Scientist: The target is a putative glutamine amidotransferase domain-containing protein from the Bacteroidota/Chlorobiota group. Its sequence is: MRCLPHDDLIESTNGYPVRCPMPDHPAVRGIDWSTIPPLLGFNECRVRDGCDVLVEIQDRETWHPLLAARPWGNGRVTCWMSGASPHWGINFIKWSLYQRFWHQLFSS

The starting design is a 91-residue minibinder: MPDYRVVAFTDDEGDLVLELRDRGRVVNRLLFAARGPQIVIERGPDPSVTSRFALPVFDEMFAYFLTHGSSPSDPEFREHLDRAARRFLDQ

Where does it sit on the target?

Colleague: The binder's fourth strand pairs with a target strand through backbone hydrogen bonds to R76, T78 and W80. The binder's first helix lies against target Y98, Q99, W102, H103 and F106, and reaches I93 and the loop around S85. All the structures and binding changes here are computed, not measured.

Scientist: Binder F62, on that helix, rests against target Y98 and Q99. Would F62->H be a step backward?

Colleague: No, it is a predicted step forward, and it becomes the best design so far. Histidine keeps both neighbours, packs against target I93 and hydrogen-bonds to its backbone. Binder L30, Q38 and L66 also gain contacts with target F106, N43 and I93, respectively. The likely advantage is a ring that can both pack and satisfy a polar backbone group.

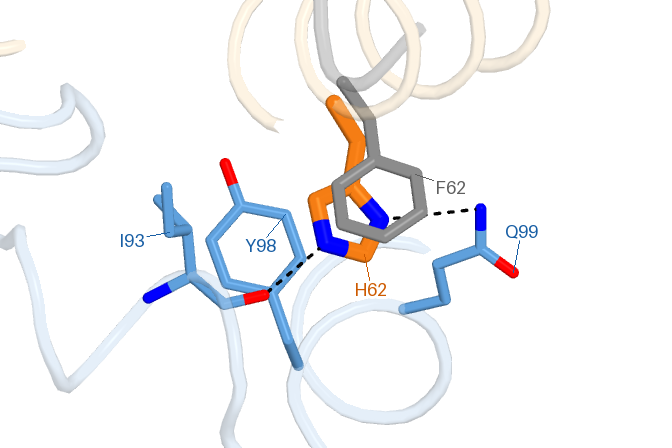
F62->H is shown with the old side chain in gray, the new one in orange, and target I93, Y98 and Q99 in blue. The close-ups each come from a single predicted structure, whose polar contacts are dashed; the description keeps to bonds found in a majority of the models.

Scientist: Binder Q38, on the pairing strand, contacts target N43, C79 and M81, while binder S70, in a loop, grazes target S85 and P86. Is Q38->R + S70->F a gain, a loss or neutral?

Colleague: Neutral in the prediction, so neither swap stays. Arginine keeps C79 and M81 but loses N43, which now hydrogen-bonds to the backbone of binder P37. Phenylalanine settles against S85 and P86. The effects may be small or may cancel.

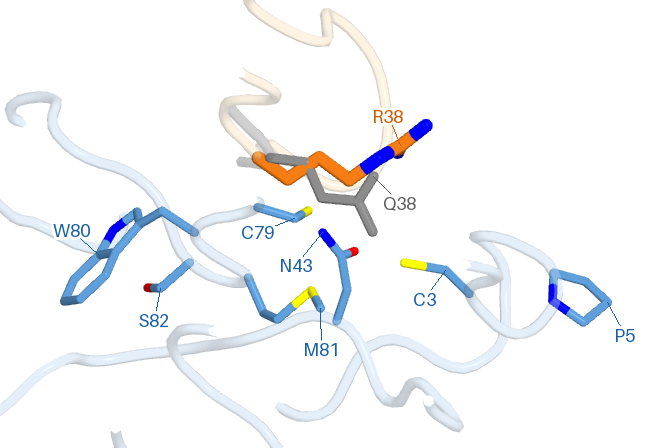
Q38->R is shown beside target N43, C79 and M81.

Scientist: Q38->A shortens that same glutamine. Is this variant worth synthesizing for tighter binding?

Colleague: Probably not; predicted binding looks unchanged, and Q38 stays. Alanine only brushes target N43 and the stretch from C79 to S82, which suggests that the glutamine's packing contributes little.

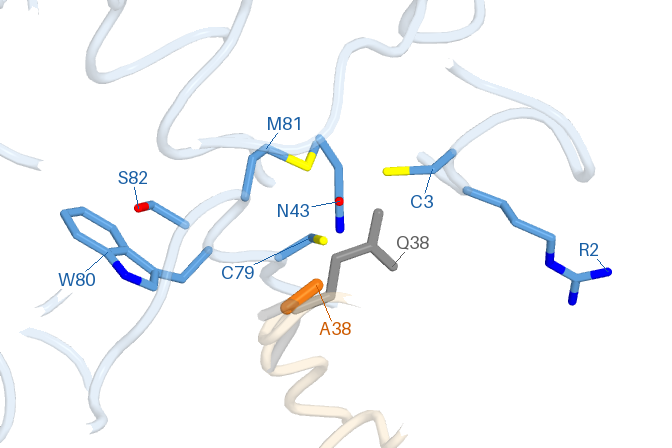
Q38->A is shown with target N43, C79, W80, M81 and S82.

Scientist: Binder I41 pairs its backbone with target T78 and leans on target F106. Does I41->T bind less well than the best design so far?

Colleague: No, it is expected to bind about as well, and is not adopted. Threonine keeps both interactions and adds a hydrogen bond to T78, perhaps compensating for its smaller hydrophobic surface.

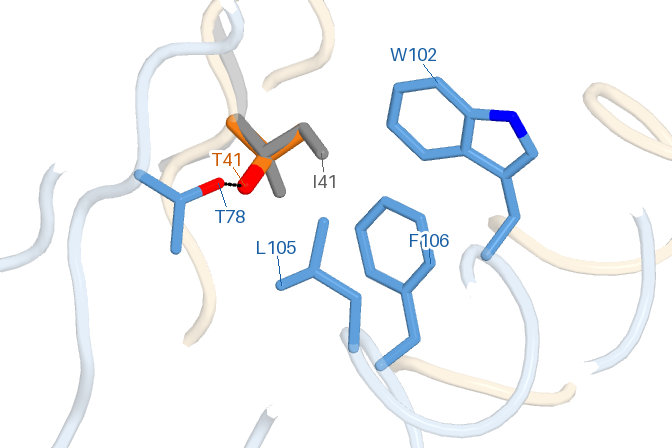
I41->T is shown among target T78, W102, L105 and F106.

Scientist: Q38->Y + F58->V changes the glutamine beside target N43, C79 and M81, and a helix residue lying on target W102 and F106. Does it lose or gain affinity?

Colleague: Neither, as modelled, so the design stays as it is. Tyrosine contacts target C79, W80 and M81, and valine still reaches both aromatic rings. Binder P47 and H62 stop packing against target S107 and I93, respectively. A smaller hydrophobic residue seems tolerable at 58, at least alongside this tyrosine.

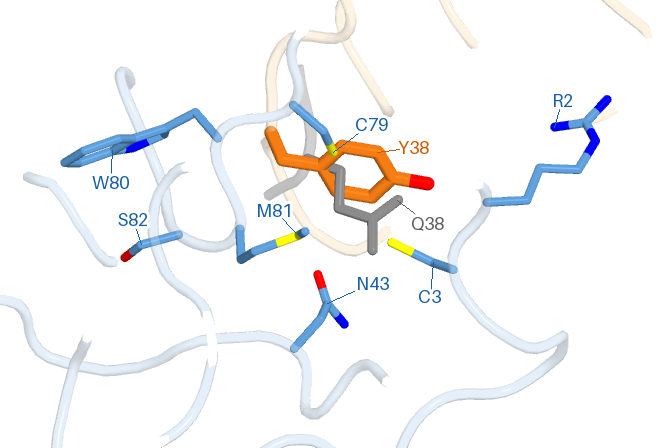
Q38->Y is shown near target N43, C79, W80 and M81.

Scientist: Binder S51, early in the helix, only skims target F106 and S107. Does S51->P raise, lower or preserve binding?

Colleague: It preserves predicted binding and is not kept. Proline sits more closely against both residues, but binder P47 again loses target S107, and binder H62 its packing against target I93. This looks like an even exchange of contacts.

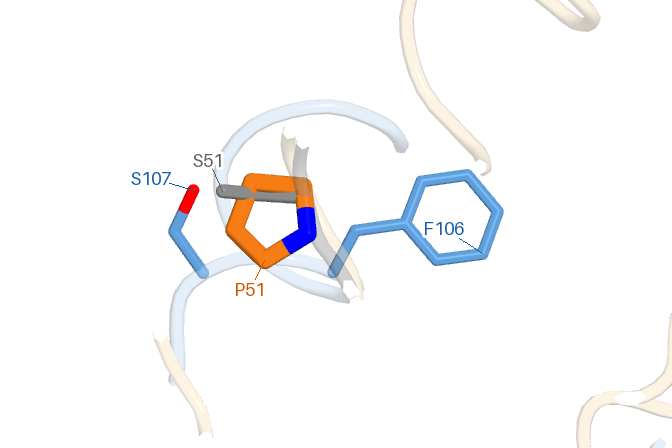
S51->P is shown next to target F106 and S107.

Scientist: Binder V26, on the third strand, hardly reaches target W72. Would V26->W be a step backward?

Colleague: Yes, predicted binding worsens, so valine stays. Tryptophan makes no firmer contact with W72, and binder Q38 loses target N43. The contacts do not explain this well, since other variants lose that N43 contact without a penalty.

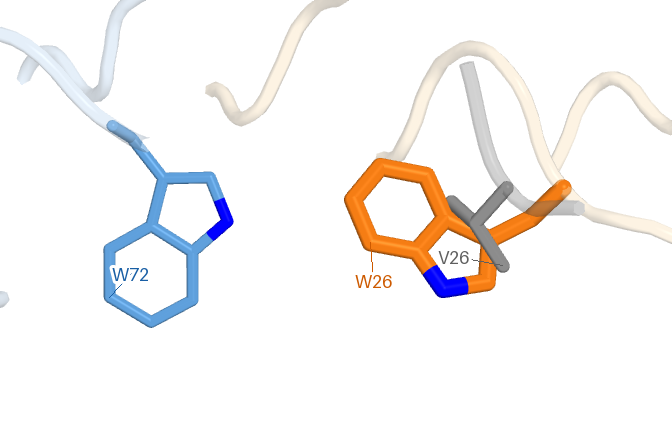
V26->W is shown with target W72.

Scientist: On the binder helix, L55 touches target H103 and F106, and F58 touches target W102 and F106. How would you label L55->M + F58->K: gain, loss or neutral?

Colleague: A large predicted loss, and both swaps are dropped. The new residues keep those neighbours, and binder I41 gains target L105. However, binder D59 loses its hydrogen bond to target H103, and binder H62 its packing against target I93. Partly burying lysine's charge in a hydrophobic patch is a plausible cost, though methionine may share the blame.

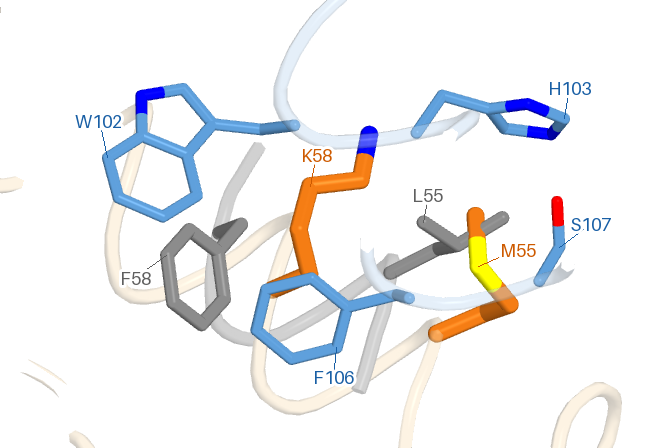
L55->M + F58->K is shown against target W102, H103, F106 and S107.

Scientist: Binder P37, on the pairing strand, now lies against target N43, S82 and W88, with binder L55 still on target H103 and F106. Is P37->D + L55->R worth making for tighter binding?

Colleague: Yes, likely worth it: predicted binding improves, and this becomes the best design so far. Aspartate contacts target G83 and hydrogen-bonds to S85 and H87, so it seems to suit the loop's polar groups. Arginine retains H103 and F106, probably helped by its long hydrocarbon stem. Binder I41 gains target W102, while binder L30 loses target F106. Neither swap can be credited alone.

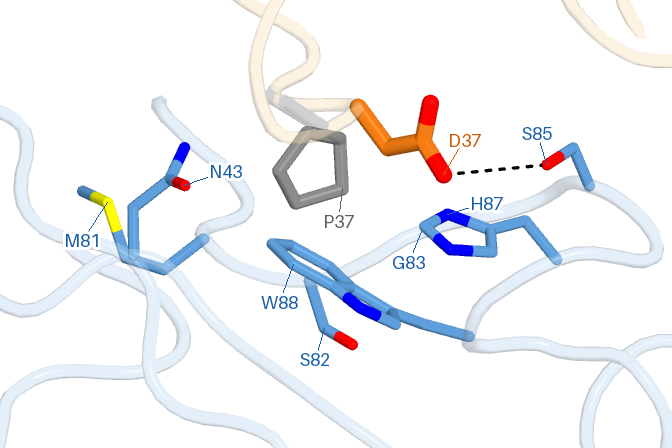
P37->D is shown with target N43, G83, S85, H87 and W88.

Scientist: Binder P45, in a loop, touches target N74. Binder H62 contacts target Y98 and I93 and bonds to the I93 backbone. Does P45->D + H62->L bind less well than the best design so far?

Colleague: Yes, far less well in the prediction, so it is discarded. Aspartate only grazes target W72 and N74, and leucine finds no lasting contact. Binder R55 and D59 both lose their interactions with target H103. Removing histidine may loosen the helix's hold, although the loop swap could contribute too.

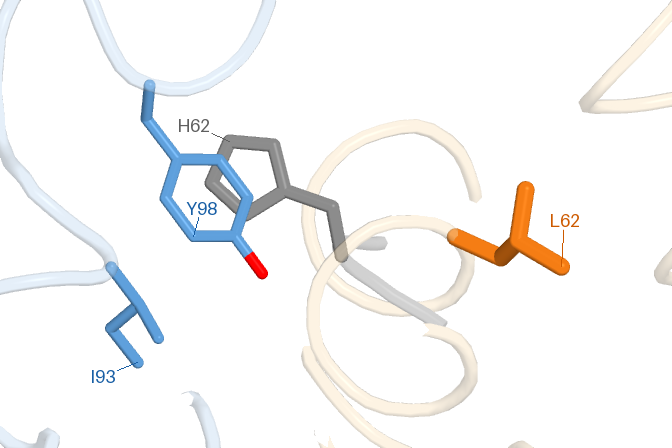
H62->L is shown beside target I93 and Y98.

Scientist: Binder R43 pairs with and packs against target R76, bringing two positive charges close, and hydrogen-bonds to the backbone of target S108. Binder S51 skims target F106 and S107. Does R43->Q + S51->P gain or lose affinity?

Colleague: It loses predicted affinity and is not kept. Glutamine maintains the pairing and adds a hydrogen bond to R76, but gives up the packing and the S108 bond. Proline meets F106 and S107, and target S107 trades its contact with binder P47 for a hydrogen bond with binder R55. Since S51->P alone is neutral in an earlier design, R43->Q is the likelier cause: arginine's contacts may outweigh the repulsion.

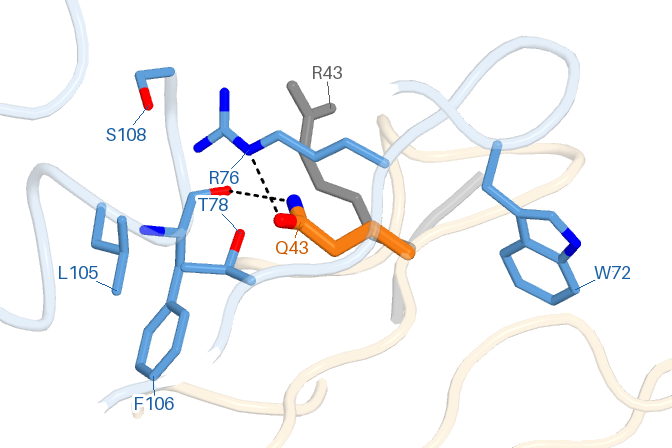
R43->Q is shown among target R76, T78, F106 and S108.

Scientist: Binder P47, at the start of the helix, rests on target S107, and binder D59 hydrogen-bonds to target Q99 and H103. Does P47->F + D59->S raise, lower or preserve binding?

Colleague: It lowers computed binding sharply, so both old residues stay. Phenylalanine contacts target S108 instead, and serine scarcely reaches Q99 or H103. New contacts from binder I39, R43 and M61 to target A84, F106 and Y98, respectively, do not compensate. Losing the aspartate's bonds is a plausible cause, as is replacing a rigid proline where the helix begins.

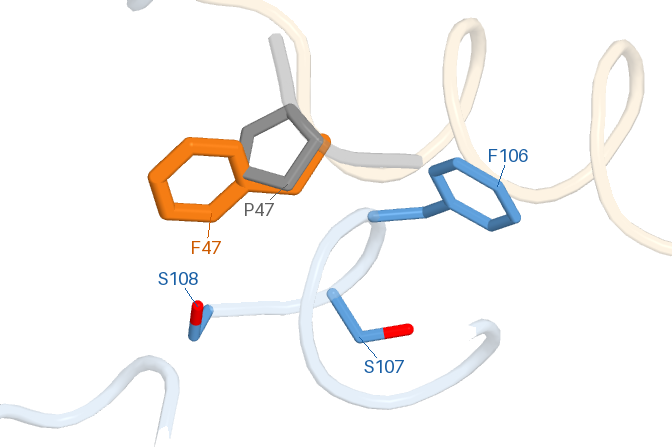
P47->F is shown near target F106, S107 and S108.

Scientist: Would P45->Q, changing the loop proline that touches target N74, be a step backward?

Colleague: No, the prediction is more like standing still, and proline stays. Glutamine keeps the contact and adds a hydrogen bond to N74. Such a bond may gain little over the ones both side chains can make with water.

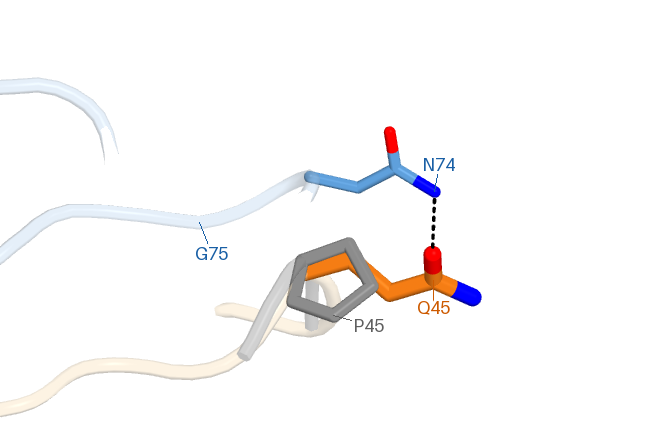
P45->Q is shown with target N74 and G75.

Scientist: H62->F restores the starting residue in place of the histidine that touches target I93 and Y98. Gain, loss or neutral?

Colleague: A predicted loss, so histidine stays. Phenylalanine lies against target Y98 and Q99 without bonding to the I93 backbone, and binder L66 loses I93 as well. This single reversal supports the idea that the polar ring helps secure this part of the helix.

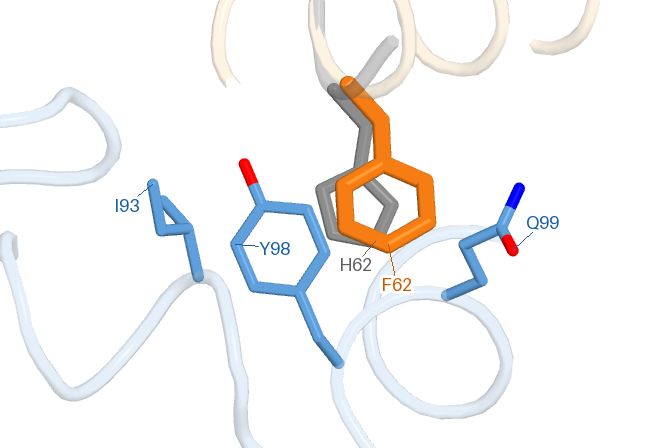
H62->F is shown beside target I93, Y98 and Q99.

Scientist: Binder D37 touches target G83 and bonds to S85 and H87. Binder I39 pairs with target W80 and contacts W102. Is D37->K + I39->M worth synthesizing for tighter binding?

Colleague: Probably not; modelled binding is about the same, and neither swap is adopted. Lysine trades the aspartate's contacts for packing against target W88. Methionine keeps the isoleucine's interactions and adds target A84, while binder D59 loses its bond to target Q99. The new packing may offset the lost bonds, so a negative charge at 37 does not appear essential.

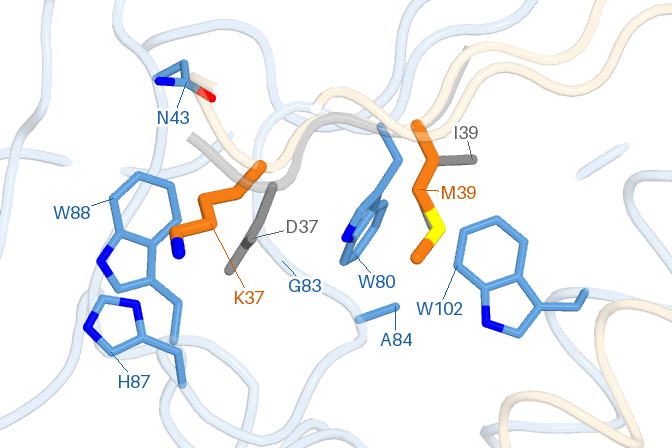
D37->K + I39->M is shown with target W80, G83, A84, H87, W88 and W102.

Scientist: Binder L31, on the third strand, leans on target R2. Does L31->D bind less well than the best design so far?

Colleague: No, it is predicted to bind about as well, and leucine stays. Despite its opposite charge, aspartate forms no stable contact with R2. The leucine's contact seems dispensable.

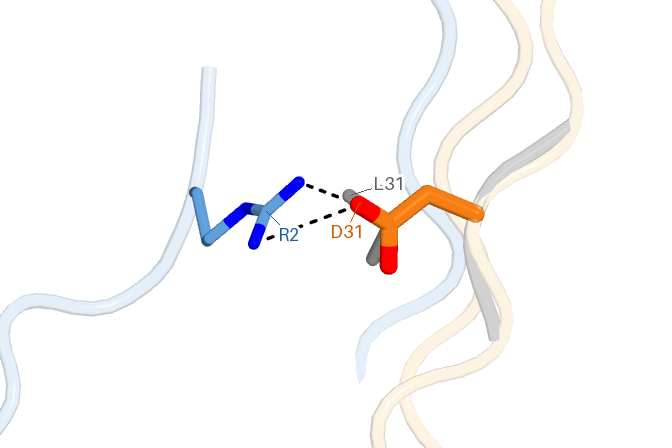
L31->D is shown next to target R2.

Scientist: Which design is best overall?

Colleague: The one carrying P37->D + L55->R + F62->H. It is predicted to bind far better than the start, and its interface is modelled with confidence: MPDYRVVAFTDDEGDLVLELRDRGRVVNRLLFAARGDQIVIERGPDPSVTSRFARPVFDEMHAYFLTHGSSPSDPEFREHLDRAARRFLDQ

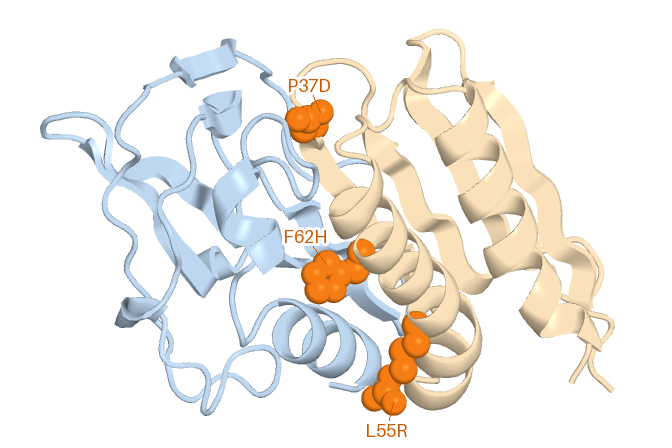
The whole complex is shown with the target in pale blue, the binder in pale orange, and the side chains from P37->D + L55->R + F62->H as orange spheres.

Scientist: What does this target want from a binder?

Colleague: The predictions favor a paired strand and a helix covering a hydrophobic patch. Binder positions 39, 41 and 43 supply backbone bonds to target W80, T78 and R76, with arginine apparently preferable to glutamine at 43. Binder I39, I41 and F58 cover target W102 and F106, and some variation is tolerated: methionine at 39, threonine at 41 or valine at 58.

The clearest preference is histidine at binder 62, bonding to the backbone of target I93. Binder D37 and R55 are favored together, though 37 can also take lysine alongside M39. Paired swaps suggest keeping binder P47 and D59, whose bond to target H103 is lost in every large predicted drop.

The predictions argue against tryptophan at binder 26, a purely hydrophobic residue at 62 and probably a charge at 58. Binder 31 and 38 look permissive, and an extra hydrogen bond at 41 or 45 brings no expected gain by itself.